The target is a lactoylglutathione lyase from the Terrabacteria group.

Target sequence: MFTNIATVAIYVDRQEEAQEFWTKKVGFKTIREDQMNPHQFWIEVAPSLESKTRLLIYSREMMLEDNPDAICHPSIVFDCEQIDGLRQKLKDNGVSVGPVQNMHYGKFFELQDNEGNSYLVREQK

Starting nanobody, numbered sequentially along the chain: QVQLVESGGGLVQAGGTLKLSCAASGSTFGIKIMAWYRQAPGKQRELVASITNKDKADYADSVKGRFTISKDNAENTLYLRMNSLKPEDTAVYYCKAFQIISLTLDTYWGQGTQVTVSS

Modelled complex:
């Protein structure tokens, strides 16, 4: 019996800058951080300490050496509450955000991370 | 599970050389990085050097040019050759392994080996 999606990996060039983006600008929490060498880390982030799914901020260079075919940017949709307030907070923090779009299933907007990868944010009803 | 056993520590005069070994046993596949850490009295454990399974080595600035990390894949053994030793290199040296399988990290530590550098 499946129980949850454990890990979704994003592959980044600059792990510490990505960690700063997701925590300080977006408001996620660091769940795990281990330094593996002077320039590479194991970094897991999530919206809260209670979240079951981890966003793994994986070194692109490490995956290029290990299994380059695994490198892709996943399609991710984040749920949120109070989407208009969240979007404004992200914009004030310097996050690149698109306009809120209103669909029959609800509101959403796009955000970009510090390396130009795109994500969708959807208001949870 | 992985077991790590360090050896090769000891007392050495400043300017001397030591070679540390770390033997790995158990379920060693999936180990992607091995590293040496050290902990001096009253200080936090710090990264000294690391090496990937593709033989890419990295060093802390404090040891660059003096220390060389290497491994023997056939013997599952990690090495640290320490040249031009200084009293500030005095510490317990630990071996660490980073095992990555299915985007899951497991880490393992050895028991440590003491290195003492006298002036």
């Amino acid at each position: 019996m499946f129980t949850n999606i454990a890990t979704v990996a994003i592959y980044v060039d600059r792990q510490e800058e990505a960690q700063e983006f997701w925590t300080k600008k977006v408001g996620f929490k660091t769940i795990r951080e281990d330094q593996m060498n002077p320039h590479q880390f194991w970094i897991e982030v999530a919206p809260s300490l209670e979240s079951k799914t981890r966003l793994l901020i994986y070194s692109r260079e490490m995956m290029l050496e290990d299994n380059p075919d695994a490198i892709c940017h996943p399609s991710i949709v984040f749920d949120c509450e109070q989407i208009d307030g969240l979007r404004q907070k992200l914009k004030d923090n310097g996050v690149s955000v698109g306009p809120v779009q209103n669909m029959h299933y609800g509101k959403f907007f796009e955000l970009q991370d510090n390396e130009g990868n795109s994500y969708l944010v959807r208001e949870q009803k | 599970q992985v077991q790590l056993v360090e050896s090769g520590g000891g007392l050495v005069q400043a300017g001397g050389t030591l070679k540390l070994s770390c033997a790995a046993s158990g379920s060693t596949f999936g180990i992607k990085i091995m590293a040496w850490y050290r902990q001096a009295p009253g200080k936090q454990r710090e990264l000294v050097a690391s090496i990937t399974n593709k033989d890419k080595a990295d060093y802390a600035d404090s040891v660059k040019g003096r220390f060389t990390i290497s491994k023997d894949n056939a013997e599952n053994t990690l090495y640290l050759r320490m040249n031009s030793l200084k009293p500030e290199d005095t510490a317990v040296y630990y071996c660490k392994a980073f095992q990555i399988i299915s985007l899951t990290l497991d880490t393992y530590w050895g028991q440590g080996t003491q290195v003492t550098v006298s002036s």

Every structure and binding outcome here is computed; nothing was measured.

The first variant, S50H/T52H, alters the binder's CDR2, where S50 rests against the target's N37 and T52 has no steady partner. Is it predicted to be harmful or helpful to the complex? Harmful, so the starting design remains the incumbent, the best so far. H50 reaches target N37 and P38, and H52 grazes N37, but the binder's framework Y37 loses its hydrogen bond to the target's Q35 backbone. The bulkier rings may nudge the binder out of place.

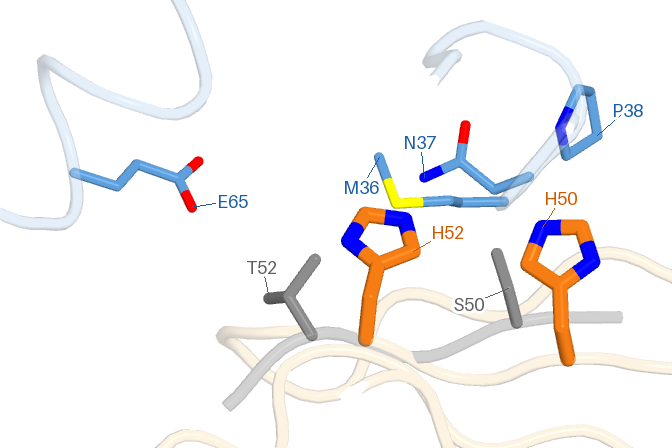
S50H/T52H near target M36, N37, P38 and E65, with old side chains gray, new ones orange and target residues blue. The close-ups each come from a single predicted structure, whose polar contacts are dashed; the text counts only contacts that most of the models share.

Binder K56 forms salt bridges with target E61 and E65. In CDR3, L105 lies against target R32, D34 and W42, its backbone hydrogen-bonded to R32. True or false: K56Y/L105Y would boost predicted affinity. False; it goes down. Y105 adds contact with target M36 and a hydrogen bond to D34, but Y56 only brushes E65, and binder Y37 again loses its bond. The lost charge pairing plausibly outweighs the gains.

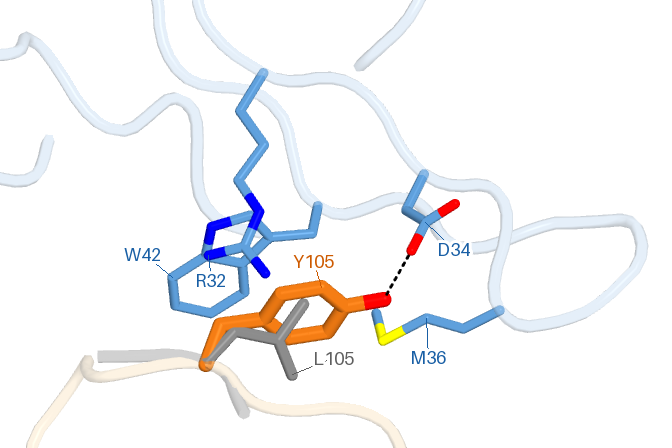
L105Y with target R32, D34, M36 and W42.

The binder's A35, in CDR1, just reaches target M36, and K54 just reaches E65. Does A35Y/K54N weaken the modelled interaction? Yes, greatly. The binder can no longer be placed reliably, so there are no new contacts to read. Tyrosine may be too large for the alanine's space, though the two changes cannot be separated.

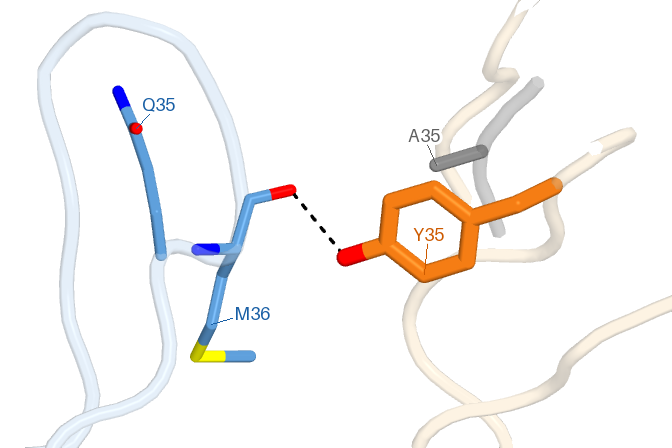
A35Y beside target Q35 and M36.

Binder I33 sits against target M36 and M62, while L103 meets the strand residues T7, L56 and Y58. Would I33A/L103F likely compromise the predicted hold? Yes, severely, leaving no trustworthy arrangement of the complex. Alanine removes nonpolar surface, and phenylalanine's rigid ring may not fit where leucine does.

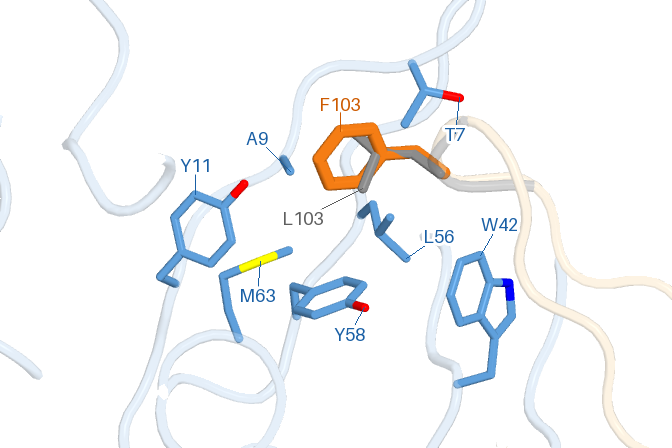
L103F among target residues including T7, L56 and Y58.

K32N/L103Y/L105F replaces both CDR3 leucines, along with the binder lysine that pairs with target D66. Does it weaken or strengthen the computed grip? It weakens it sharply, and the binder's position becomes uncertain. Asparagine cannot form the salt bridge, and the two rings may crowd the target's strands.

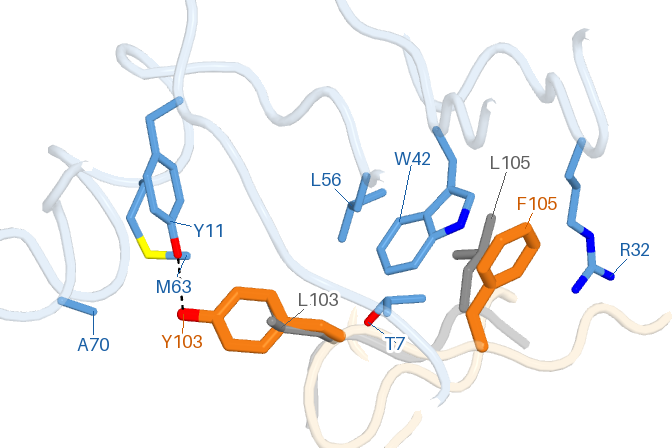
L103Y/L105F near target T7, R32, W42 and L56.

The binder's I100 and L105 both lean on target W42. If I100T/L105V went in, would the modelled complex be more or less stable? Much less stable, with no dependable docking. Both side chains shrink and one turns polar, which probably leaves the tryptophan poorly covered.

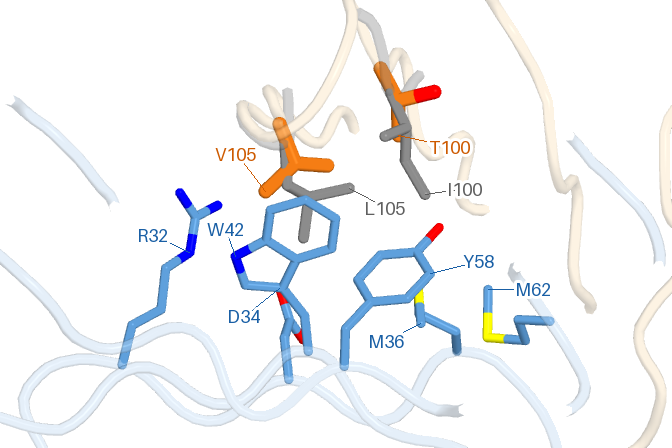
I100T/L105V around target M36 and W42.

L103R/L105W returns to the binder leucines, one against target L56 and Y58, the other against R32 and W42. Is it harmful or helpful in the prediction? Very harmful, and again no clear binding mode emerges. A charge on a largely nonpolar patch could be costly, as could tryptophan's bulk.

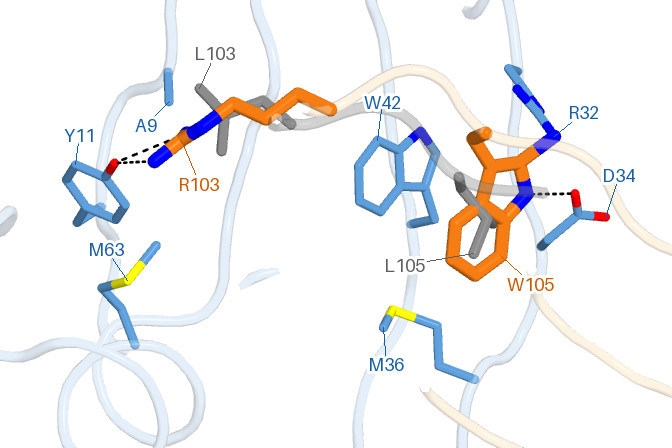
L103R/L105W near target Y11, R32, M36 and W42.

Binder K54 skims target E65, D58 lies against P38, and L105 covers R32, D34 and W42. True or false: K54T/D58E/L105Q would raise computed affinity. False; it falls. T54 hydrogen-bonds to target E65, Q105 adds a hydrogen bond to R32, and E58 stays on P38. However, binder K56 loses its salt bridge to E65, and L103 slips off target T7. The new polar bonds apparently do not repay these losses.

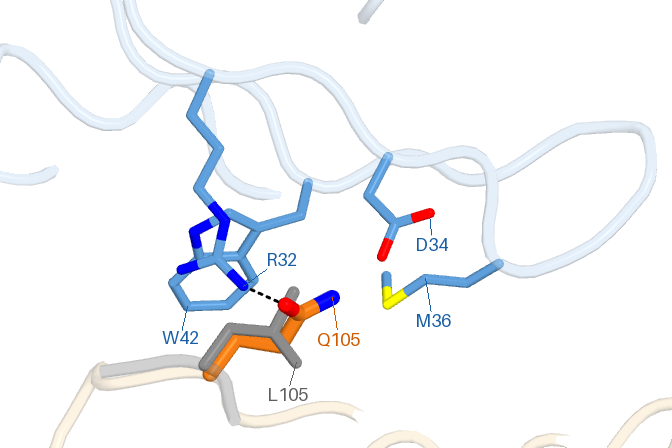
L105Q with target R32, D34, M36 and W42.

Neither T28 in the binder's CDR1 nor S102 in its CDR3 touches the target steadily. Does T28I/S102G weaken the predicted interaction? No, it tightens, and this variant becomes the incumbent. Neither new residue makes steady contact, and binder L105 even loses touch with target D34, so the contacts do not explain the gain. Glycine might let the loop bend more comfortably.

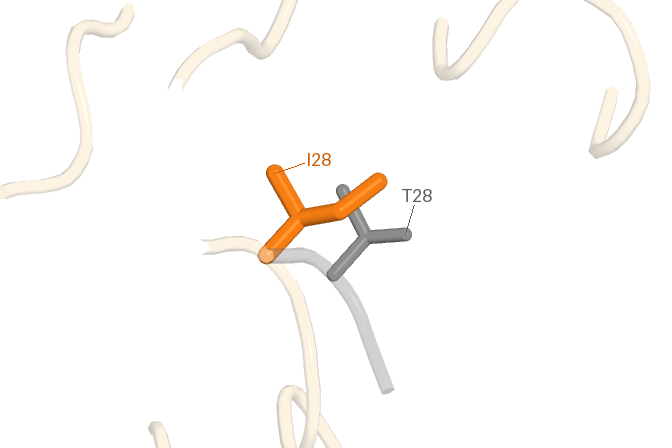
T28I, with no target residue close enough to draw.

Binder Y59 grazes target P38, and T104 grazes W42. Would Y59M/T104V likely compromise the modelled hold? Unlikely; it stays about the same, and the incumbent is kept. The new side chains touch the same partners just as lightly, suggesting that these positions bear little load.

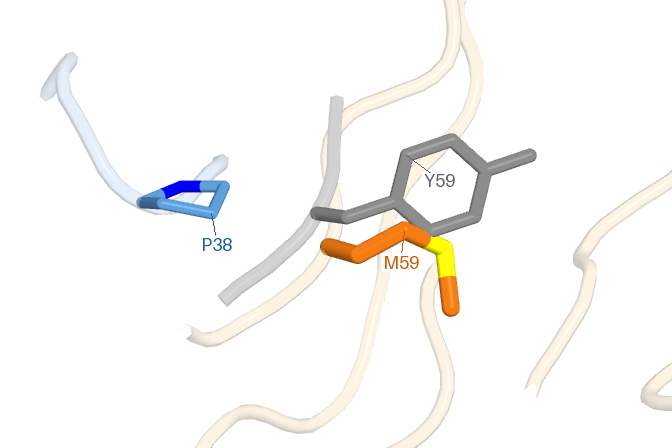
Y59M beside target P38.

The binder's F29 and I101 also lack steady partners on the target. Does F29S/I101Y weaken or strengthen the predicted grip? It strengthens it, and both changes join the incumbent. S29 and Y101 make no steady contact either, so the interface offers no explanation, although loop shape could matter.

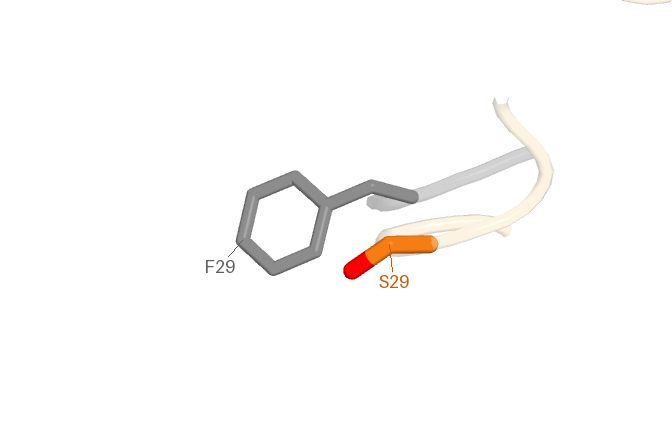
F29S, with no target residue near enough to show.

In the incumbent, K32 pairs with target D66, K54 hydrogen-bonds to the E65 backbone, and T107 brushes R32 and D34. With K32Y/K54N/T107D, would the computed complex be more or less stable? Less stable. Y32 trades the salt bridge for contact with target M62, N54 still bonds to E65, and D107 has no steady partner. The binder's framework Y37 and L47 also let go of target Q35. Removing positive charge beside an acidic helix is a likely contributor.

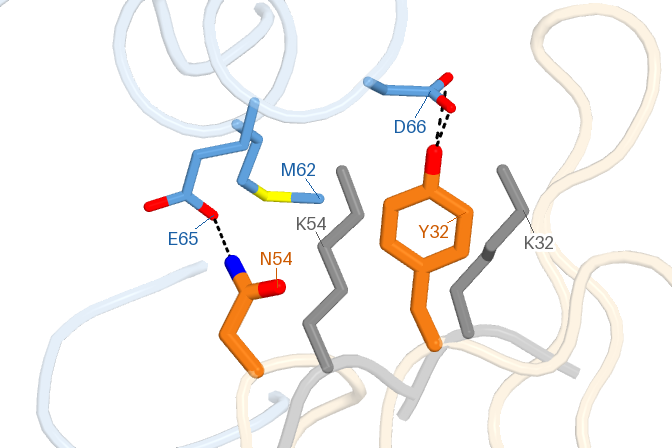
K32Y/K54N near target M62, E65 and D66.

Binder T52 has no steady contact, D58 meets target P38, and I100 meets W42. Is T52S/D58L/I100F predicted to harm or help? It helps, and all three changes pass into the incumbent. F100 spans target M36, W42 and M62, L58 covers N37 and P38, and S52 stays free. Binder S50 also gains a hydrogen bond to the target's M36 backbone. Fuller nonpolar packing is the probable reason, though no single change can be credited.

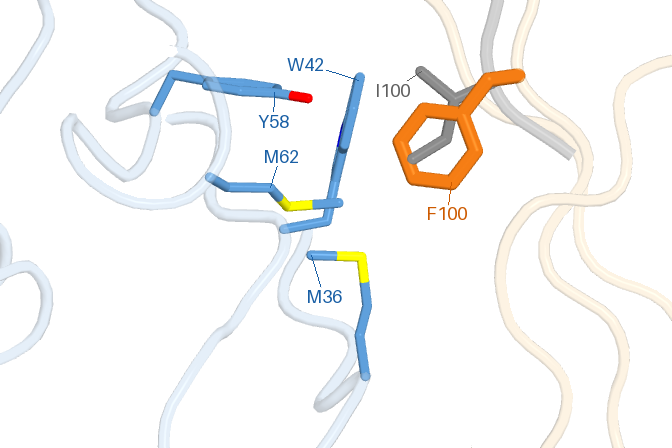
I100F among target M36, W42, Y58 and M62.

Binder I33 now rests on target M36, and L103 on L56 and Y58. True or false: I33Y/L103G would boost modelled affinity. False; it drops steeply. Y33 reaches target M36 and M62, F100 adds Y58, and the G103 backbone hydrogen-bonds to T7. Yet glycine has no side chain to cover L56 and Y58, and that loss probably matters more.

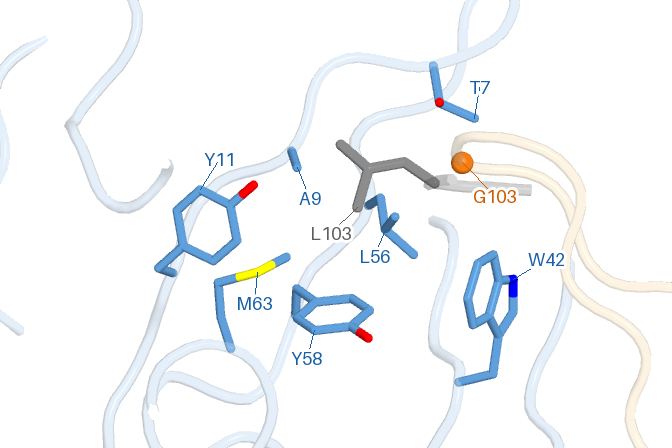
L103G near target T7, L56 and Y58.

The binder's A35 grazes target M36, F98 lies over Q35 and M36, and L105 lies over R32 and W42. Does A35I/F98R/L105M weaken the predicted interaction? Yes, drastically, and the model cannot settle on a placement. Arginine puts a charge where a ring covered methionine, and isoleucine may overfill the alanine's space, but the blame cannot be divided.

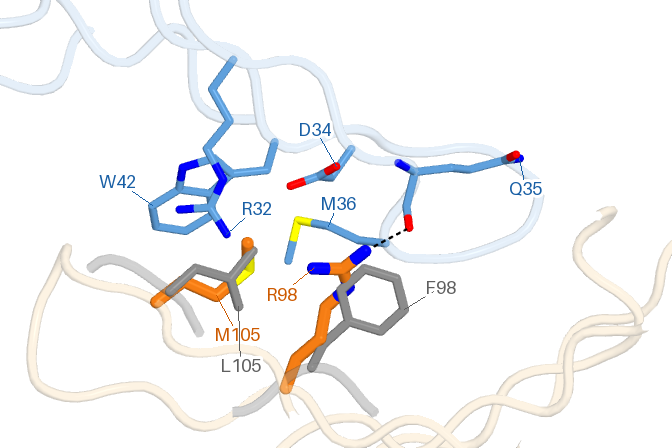
F98R/L105M near target R32, Q35, M36 and W42.

Binder L103 still covers target L56 and Y58, while D106 only skims R32. Would L103N/D106A likely compromise the computed hold? Yes, so the incumbent stands. N103 hydrogen-bonds to target Y11 and keeps L56 but loses Y58, while A106 still skims R32. A polar amide seems a poor substitute for leucine here.

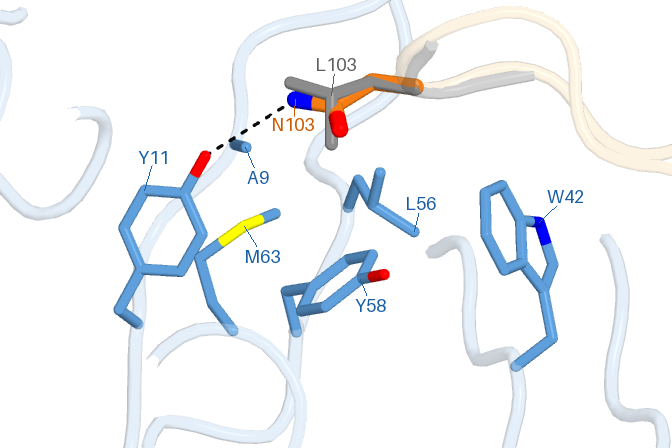
L103N among target residues including Y11, L56 and Y58.

The best design overall carries T28I/F29S/T52S/D58L/I100F/I101Y/S102G. It is predicted to bind far better than the start, with a confidently modelled interface.

Final sequence: QVQLVESGGGLVQAGGTLKLSCAASGSISGIKIMAWYRQAPGKQRELVASISNKDKALYADSVKGRFTISKDNAENTLYLRMNSLKPEDTAVYYCKAFQFYGLTLDTYWGQGTQVTVSS

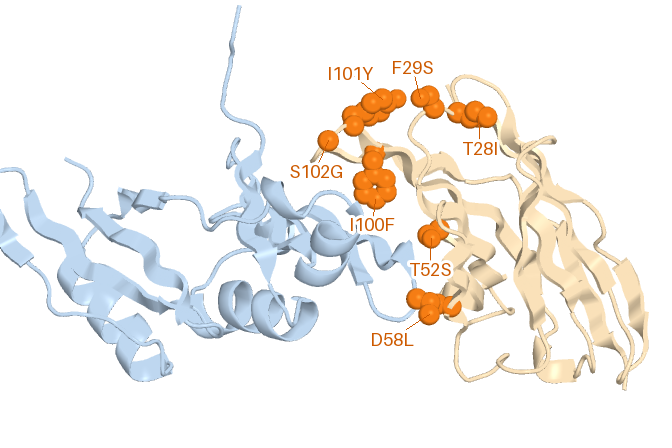
The whole final complex, with the target pale blue, the binder pale orange and side chains that differ from the start as orange spheres.

The predictions favor a nonpolar center on this target: binder I33 and F98 on target M36, F100 across M36, W42 and M62, L103 on L56 and Y58, and L105 on R32 and W42. Along the target's Q35 to P38 stretch, they favor packing by binder L47 and L58, with Y37 and a small S50 hydrogen-bonding to the target backbone. Around this center they favor lysines facing acids, with binder K32 on target D66, K56 on E61 and E65, K96 on D34, and K54 bonding to the E65 backbone.

They disfavor replacing binder L103 or L105, enlarging A35 or S50, and removing the lysines that face the acidic helix. Every such variant fares worse, even when it adds hydrogen bonds, although each carries other changes too. Loop positions with no steady contact are also worth varying, since they can improve the prediction without touching the target.